Engineer: How does an antibody grip a surface crowded with carboxylates? This site on inorganic pyrophosphatase is largely aspartate and glutamate, with a few aromatic side chains among them.

The target: MNLLKDISCGKNPPEEINVVVEIPKGSNNKYEIDEGIGAIFLDRTLYGPQTFPFEYGFMPQTKSEDGDPLDIVLLASRPTFPGCVVKSRPVGMIYMEDEAGIDNKIIAVPIEKIDPRFKEIQNVEDLPEHQKKEFQNFFETYKLLEPNKFVKITGWDTADKAKEIIKRSVEKYKNK

The starting Fv, numbered sequentially along each chain: VH: EVKLLESGPGLVQPSQTLSLTCTVSGFPVKGYWESWVRQPPGKGLEWIAAILSNGNTLYNSALKSRLSINRDTSKSQVFLKMNSLQTEDTAIYFCTRLGRRFSRYYWGPGTMVTVSS VL: DIQMTQSPPSLSASLGDKVTITCQASQDIRRRLAWYQQKPGKAPRQLIRYVSRLYLGTPSRFSGSGSGRDFSFSISNVASEDIASYYCLQYYDGYTFGAGTKLEIK

Backbone model:
């Protein structure tokens, strides 16, 4: 099983997408998909005490502007596990940059059948303000103990923008 | 396709200032990491300087007092300036961009700089 | 700056041999080490990052190991296309290349 190639991008992108979880909520381990093998490896244990406040992973069979799959922040009631595939829908965007450049994220929630607790979250403005602050704090601090590493959140955007980006990234993957 | 192309003077005299330009096409310069690496003839690679996505700069400490790196995002160019050239600064100078995850690293073909009186 | 001591400076190998190149850092760099290949007249090409993780297109006969201060790079079943110079690069704090190892086929 190659998690990058053998899992479709979803039933009905951009409305329903598959998210492959790399890093489950609560983890201090940073897991990462290996491009060649298509399996998830431990990249590192974080240098600080932070834990991921969300599920983190990618949308398979997508290609962003830098050639990588789309990065997904997936909200979850309970942690999953590395390699878990969750049927999801996009609700927004996080704009950010790090030391290597622009590194934006799609925000997604599980579809209602998977977890009905998220049905009232349809757009970025439906996220609690403190939750957005928590996500921003996590991203901006989790690699501060690494030399010359940083993250800066530059903004947030709507579900419609997320869907637009997903459509382009699915098309770009097919046209490779 | 991302491409990096170095340009520079070729031959310079000792004590002069080297000015090199890296022209980037196929990808924006703003918000991305770019580096300079040099290689004296028959010798190994030496990292010189970088400009980070936010505009902050890093320098090889042994060369720092003679270096500056800047960029012009409107022209998609990165510049390296090295003062007080010596014959030991003779090298091929490469512009490079390091990728993230499985993103590609991009290297220019290099430009030869000879420091000779 | 972090110093990288790479050895040997040159290697001569027969086709099919296994060769090993080492790098030692002047301080703990965790696993922030890459290996580069440079063929004559060409720009360098990255083969390995994070000590042991191959980039796509790197043959599986290349491998890396180590952590902290001591690192190794190996080529099993050396082929004629492996004639090149090889460099380690630390990217933990700033960037430092090793001095390089020239591989020749005898």
């Amino acid at each position: 099983m190659n998690l990058l190639k053998d899992i479709s991008c979803g039933k009905n992108p951009p409305e329903e997408i598959n998210v492959v979880v790399e890093i489950p909520k609560g983890s201090n381990n940073k897991y990462e998909i290996d491009e060649g093998i298509g399996a998830i490896f431990l990249d590192r244990t974080l240098y600080g005490p932070q834990t991921f406040p969300f599920e983190y992973g990618f949308m398979p069979q997508t290609k962003s502007e830098d050639g990588d799959p789309l990065d997904i922040v997936l909200l979850a009631s309970r942690p999953t596990f590395p390699g878990c595939v969750v049927k999801s829908r996009p609700v927004g965007m996080i704009y950010m940059e790090d030391e290597a450049g622009i590194d934006n994220k799609i925000i997604a929630v599980p579809i209602e059948k998977i977890d009905p607790r998220f049905k009232e979250i349809q757009n970025v403005e439906d996220l609690p303000e403190h939750q957005k602050k928590e996500f921003q704090n996590f991203f901006e601090t989790y690699k501060l103990l690494e030399p010359n590493k940083f993250v800066k959140i530059t903004g947030w955007d709507t579900a419609d923008k997320a869907k637009e980006i997903i459509k382009r990234s699915v098309e770009k993957y097919k046209n490779k | 396709e991302v491409k990096l192309l170095e340009s520079g003077p070729g031959l310079v005299q000792p004590s002069q200032t080297l000015s090199l330009t890296c022209t980037v096409s196929g990808f924006p310069v703003k918000g991305y990491w770019e580096s300079w690496v040099r290689q004296p003839p028959g010798k190994g690679l030496e990292w010189i300087a970088a400009i980070l996505s936010n505009g902050n700069t890093l320098y090889n400490s042994a060369l720092k007092s003679r270096l500056s790196i800047n960029r012009d995002t409107s022209k998609s160019q990165v510049f390296l300036k090295m003062n007080s050239l010596q014959t030991e600064d003779t090298a091929i100078y490469f512009c490079t961009r390091l990728g993230r995850r499985f993103s590609r690293y991009y290297w220019g073909p290099g430009t030869m700089v000879t420091v000779s009186s | 700056d972090i110093q990288m001591t790479q050895s040997p400076p040159s290697l001569s190998a027969s086709l099919g041999d296994k060769v090993t190149i080492t790098c030692q850092a002047s301080q703990d760099i965790r696993r922030r080490l890459a290996w580069y290949q440079q063929k004559p007249g060409k720009a360098p090409r990255q083969l390995i990052r994070y000590v042991s993780r191959l980039y796509l297109g790197t043959p599986s006969r290349f491998s890396g190991s180590g952590s902290g201060r001591d690192f190794s790079f190996s080529i099993s079943n050396v082929a004629s296309e492996d004639i090149a110079s090889y460099y380690c690069l630390q990217y933990y704090d700033g960037y430092t290349f090793g001095a390089g190892t020239k591989l020749e086929i005898k």

Analyst: Charged groups need partners when buried, so placement matters. All structures and binding effects here are computed, and none has been checked by experiment.

Engineer: Would heavy G31N be a step backward?

Analyst: Yes, predicted binding worsens. Heavy G31 makes a backbone hydrogen bond with target I102, while the variant has no reliable pose to explain the loss.

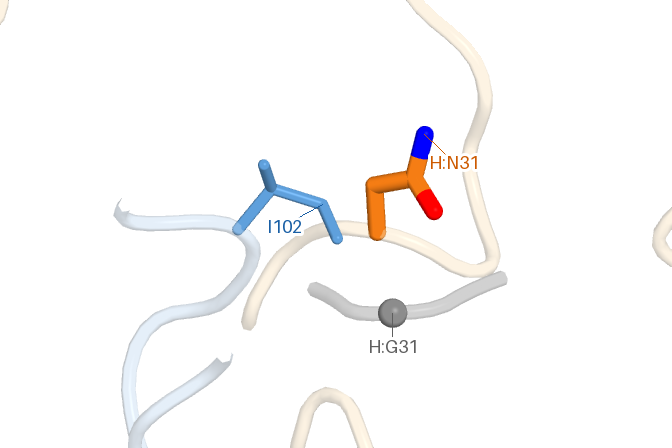
Heavy G31N beside target I102, with the old side chain gray, the new one orange and target residues blue. The close-ups each come from a single predicted structure, whose polar contacts are dashed; the text goes by what most predictions agree on, which may be fewer bonds.

Engineer: Tag light R32E: better, worse or tie?

Analyst: Better, as modelled. The arginine sits near target R44, a like charge. Glutamate instead hydrogen-bonds to target Y47 and pairs with K149, which probably outweighs its closeness to E146. The swap is kept.

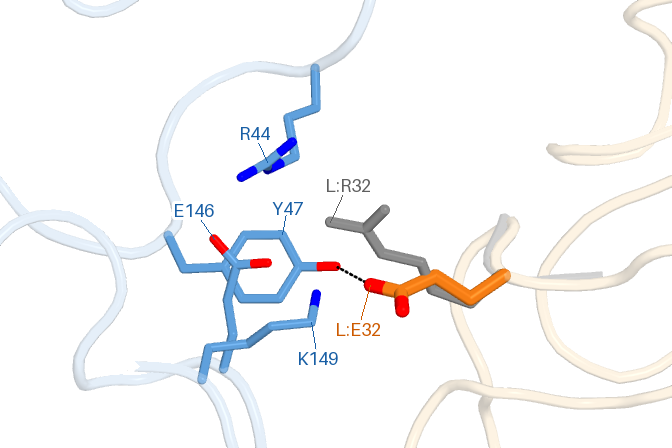
Light R32E with target R44, Y47, E146 and K149.

Engineer: Does heavy L58T improve binding, or is it a liability?

Analyst: A predicted liability. Leucine rests against target N148. The shorter, more polar threonine may lose that support, though its pose is too uncertain to tell.

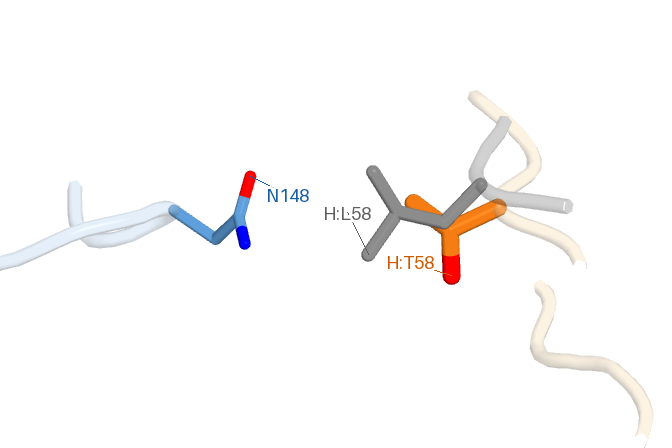
Heavy L58T beside target N148.

Engineer: Would light R30F, E32M and R53I set us back?

Analyst: Yes, predicted binding weakens, and no dependable pose emerges. Nonpolar side chains cannot retain light E32's salt bridge to target K149, or light R53's to target E32 and D43. No one swap can be blamed.

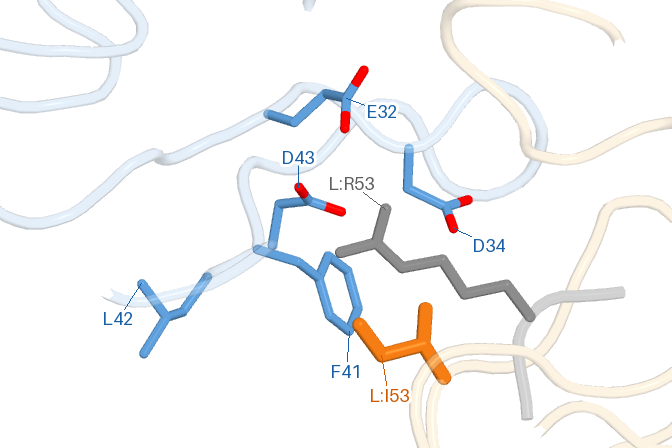
Light R53I with target E32, D34, F41, L42 and D43.

Engineer: Better, worse or tie for heavy G31N and F102Y with light Y92W?

Analyst: Better in the prediction, and all three carry forward. Heavy Y102 gives up packing on target L4, D68 and P69, but meets E32 and hydrogen-bonds to the I33 backbone. Light W92's larger ring adds target E146 to its Y47 and P147 contacts. Heavy N31 only grazes the target and loses alone, so the aromatic swaps are likelier contributors.

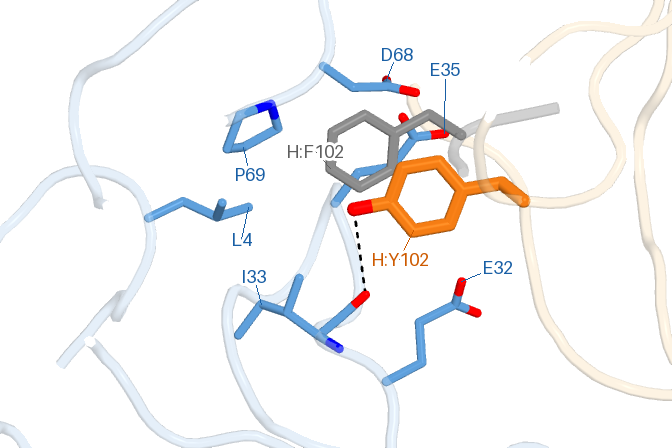
Heavy F102Y with target L4, E32, I33, E35, D68 and P69.

Engineer: Do heavy L58Y and R100T with light Y55L help or hurt?

Analyst: They hurt predicted binding badly, leaving no credible pose. Heavy R100 bridges target D98 and D103 and hydrogen-bonds to the G101 and I102 backbone. Threonine lacks that charge and reach, making it the main suspect.

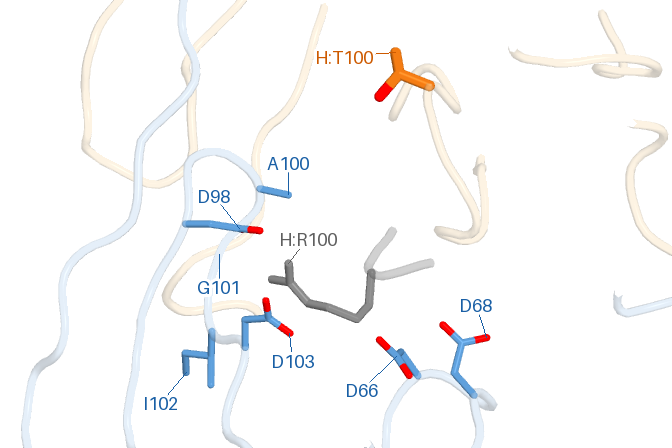
Heavy R100T, overlaid on the earlier pose, near target D98, G101, I102 and D103.

Engineer: Would heavy W33A with light R30Y and G94L lose ground?

Analyst: Yes, the prediction worsens. Heavy position 33 loses its packing on target E99 and its backbone bond with A100. The light swaps change little locally, which points toward the missing indole.

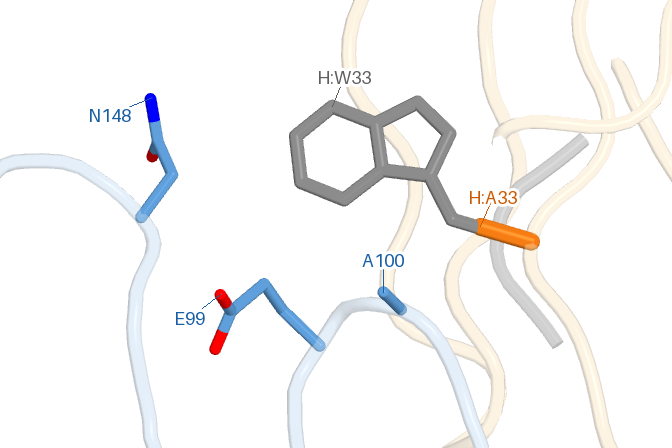
Heavy W33A with target E99, A100 and N148.

Engineer: Your tag for light R30Y with R53I?

Analyst: Worse, by prediction. These positions still lie against target Y47 and F41, respectively, but heavy L98 loses target A100 and heavy Y102 loses target E32. Removing positive charge near acids may also cost something.

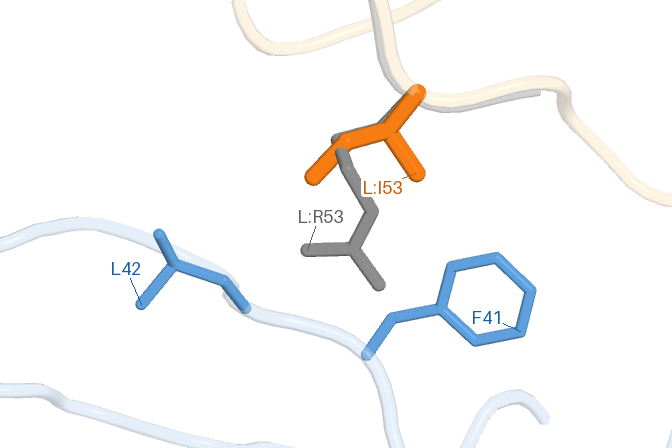
Light R53I near target F41 and L42, with the old binder overlaid on the new pose.

Engineer: Are heavy W33A and S53A an improvement or a liability?

Analyst: A large predicted liability. The indole's packing goes, as do the serine's hydrogen bonds to the backbone of target D98 and E99. Two alanines apparently hold this loop poorly.

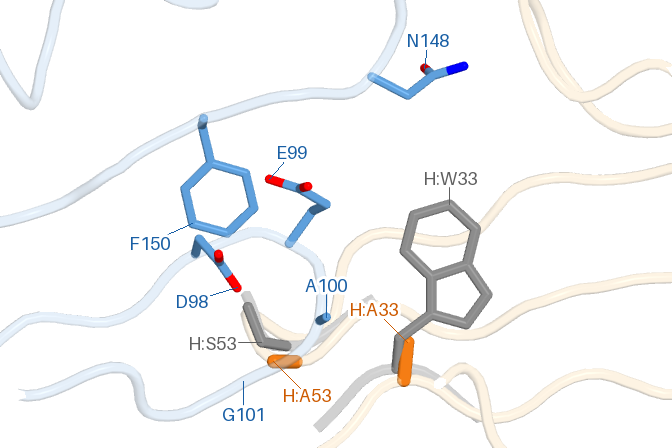
Heavy S53A and W33A with target D98, E99, A100 and G101.

Engineer: Would heavy Y32F with light Y50V and L54F be a setback?

Analyst: Yes, a severe one in the model. The pose shifts, and none of the three keeps steady contact. Light Y50 has most to lose: packing on target D43 and R44, and a hydrogen bond to the D43 backbone.

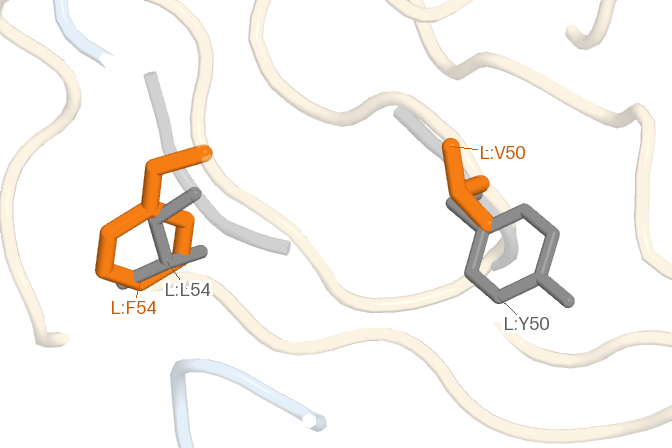
Light Y50V and L54F, with the old binder overlaid on the new pose and no target residue close enough to draw.

Engineer: How would you tag light Y91D with Y95D?

Analyst: Better, as computed, so this becomes the best design so far. Neither position steadily touches the target before or after. Heavy W33 gains packing on target N148 and heavy R101 a salt bridge with target E32, but the contacts don't reveal why.

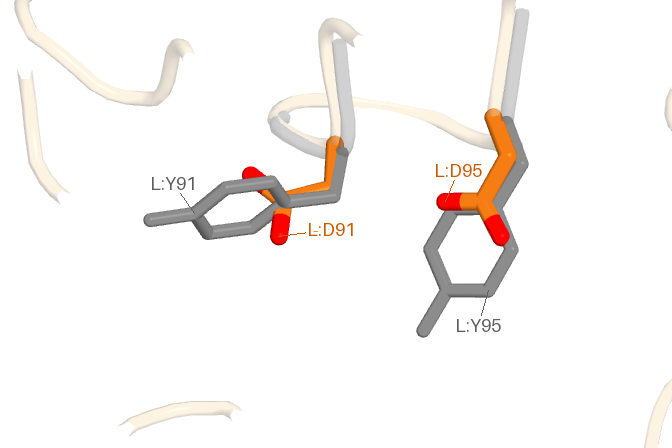
Light Y91D and Y95D, with no target residue close enough to draw.

Engineer: Does heavy W33S with light Y50R and D93I help or harm?

Analyst: It harms predicted binding greatly. Light R50 pairs with target D43 but brings like charge near R44. Heavy S33 trades ring packing for a hydrogen bond to the target E99 backbone, and light I93 forfeits the hydrogen bond to target N148.

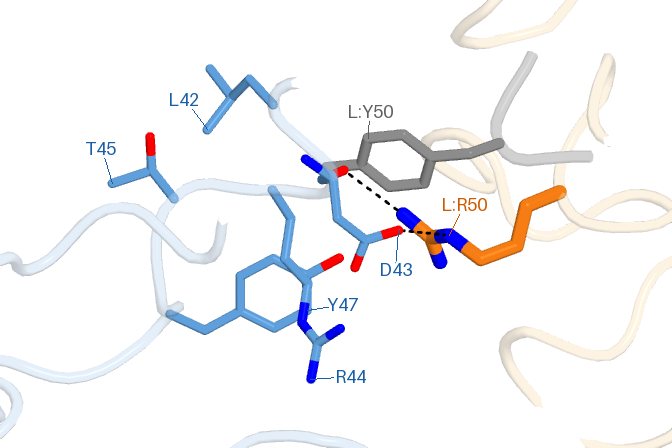
Light Y50R with target L42, D43, R44, T45 and Y47.

Engineer: Would light Y55E be a step backward?

Analyst: Yes, modelled binding declines. Tyrosine only brushes target E35, and glutamate makes no lasting contact. Heavy R101 also loses its bridge to target E32. Extra negative charge may be unwelcome near these acids.

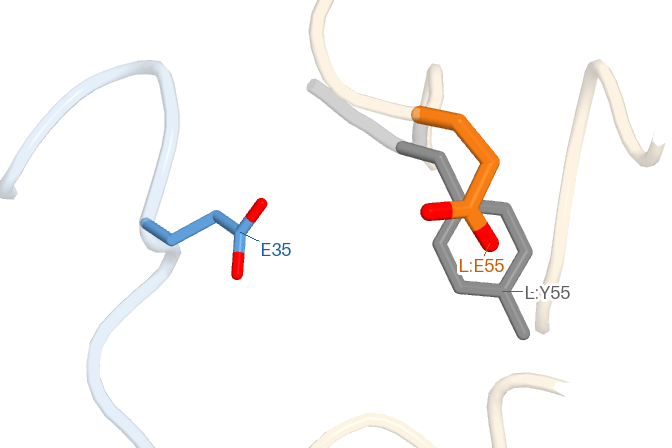
Light Y55E beside target E35.

Engineer: Better, worse or tie for light R30Y, V51A and G94L?

Analyst: Predicted better, and all three stay. Light Y30 packs on target Y47 as arginine does, light A51 makes no steady contact, and light L94 skims target N148. Light E32 gains a salt bridge with target R44, while heavy W33 loses target N148. R30Y and G94L also appear in a losing step, so credit remains unclear.

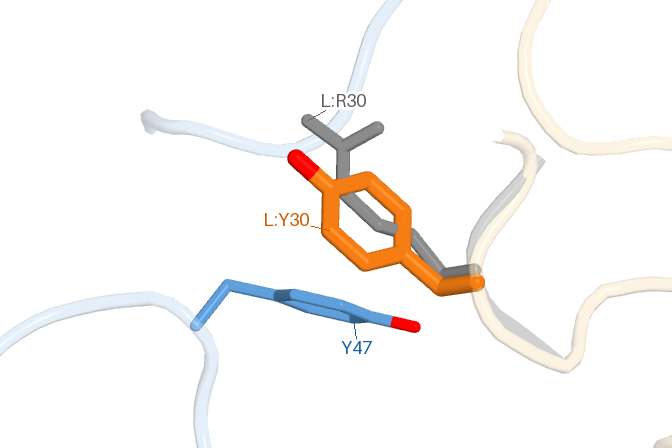
Light R30Y beside target Y47.

Engineer: Is heavy N54M with light R49K and L54E a gain or a liability?

Analyst: A major liability, as predicted. Methionine adds target E97 to its F150 contact, but heavy Y102 loses its bond to the target I33 backbone. Both light positions remain peripheral, though light E54 puts an acid near target D34, possibly causing repulsion.

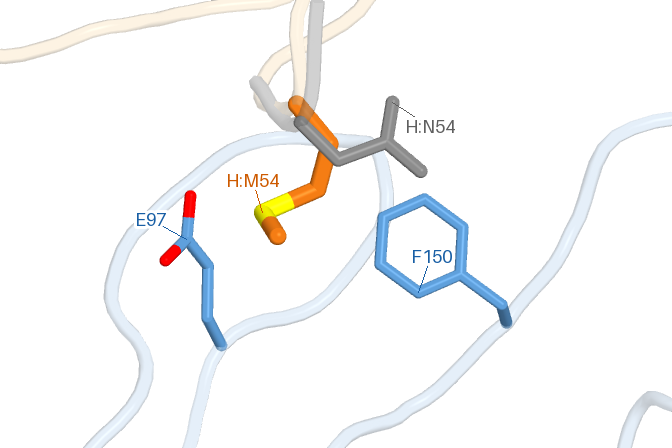
Heavy N54M with target E97 and F150.

Engineer: Would heavy N54V and G99S with light Y50L move us backward?

Analyst: Yes, predicted binding falls sharply. Light L50 keeps target D43 but loses R44, and heavy S99 loses glycine's faint touch on target A100. Heavy V54 adds target E97, so extra contact alone is no guarantee.

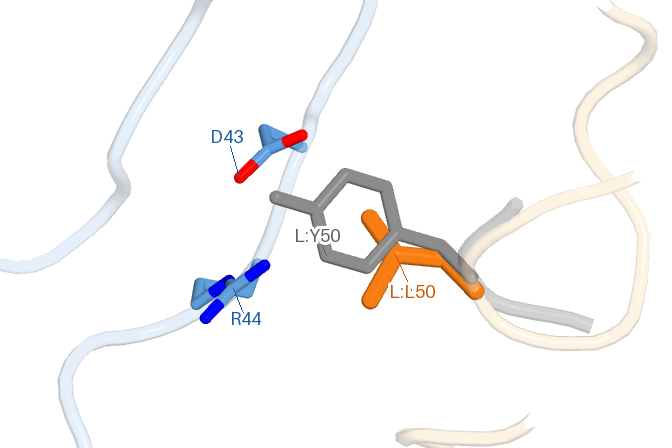
Light Y50L with target D43 and R44.

Engineer: And the tag for heavy N31D with R100T?

Analyst: Far worse, as modelled. Heavy D31 gains packing and a backbone bond with target I102, but heavy T100 merely rests on target A100. Losing the arginine's salt bridges and hydrogen bonds probably dominates.

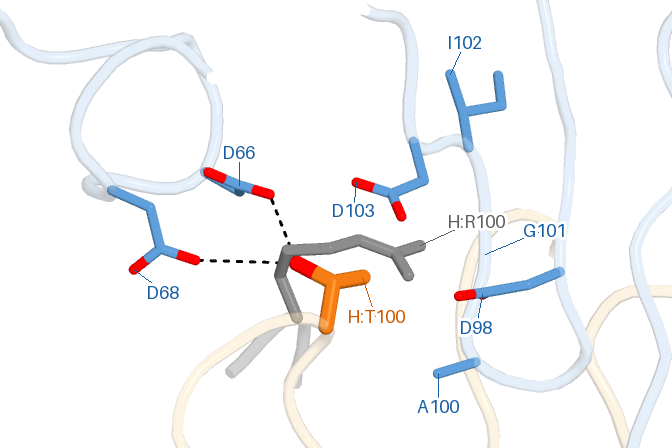
Heavy R100T with target D98, A100, G101, I102 and D103.

Engineer: Which design comes out best overall?

Analyst: The one carrying heavy G31N and F102Y with light R30Y, R32E, V51A, Y91D, Y92W, Y95D and G94L. Its predicted binding is far better than the start's, with a confidently modelled interface.

Its sequence: VH: EVKLLESGPGLVQPSQTLSLTCTVSGFPVKNYWESWVRQPPGKGLEWIAAILSNGNTLYNSALKSRLSINRDTSKSQVFLKMNSLQTEDTAIYFCTRLGRRYSRYYWGPGTMVTVSS VL: DIQMTQSPPSLSASLGDKVTITCQASQDIYRELAWYQQKPGKAPRQLIRYASRLYLGTPSRFSGSGSGRDFSFSISNVASEDIASYYCLQDWDLDTFGAGTKLEIK

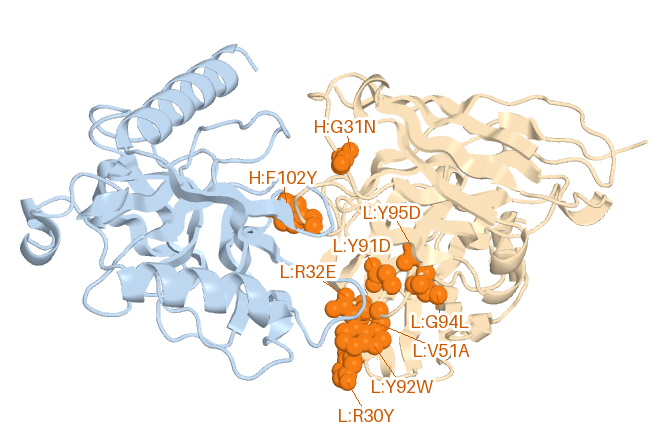
The final complex, with the target pale blue, the binder pale orange and side chains changed from the start as orange spheres.

Engineer: What does this target want from a binder?

Analyst: The predictions favor charge matched locally. Heavy R100 pairs with target D98 and D103, heavy R101 with target E22 and D71, heavy R104 with target E35, and light R53 with target D34 and D43. Near target R44, light position 32 prefers glutamate to arginine, the only gain isolated to one swap.

They also favor aromatic packing: heavy W33 on target E99, heavy Y102 on target E32 and E35, light Y50 across target D43 and R44, and light W92 on target Y47 and P147. Heavy S53 supplies a small hydrogen-bonding group, and heavy L58 a nonpolar contact with target N148.

They argue against threonine at heavy 58, glutamate at light 55, shrinking heavy W33 or R100, and replacing light Y50, although the evidence on those last three comes only from combined swaps.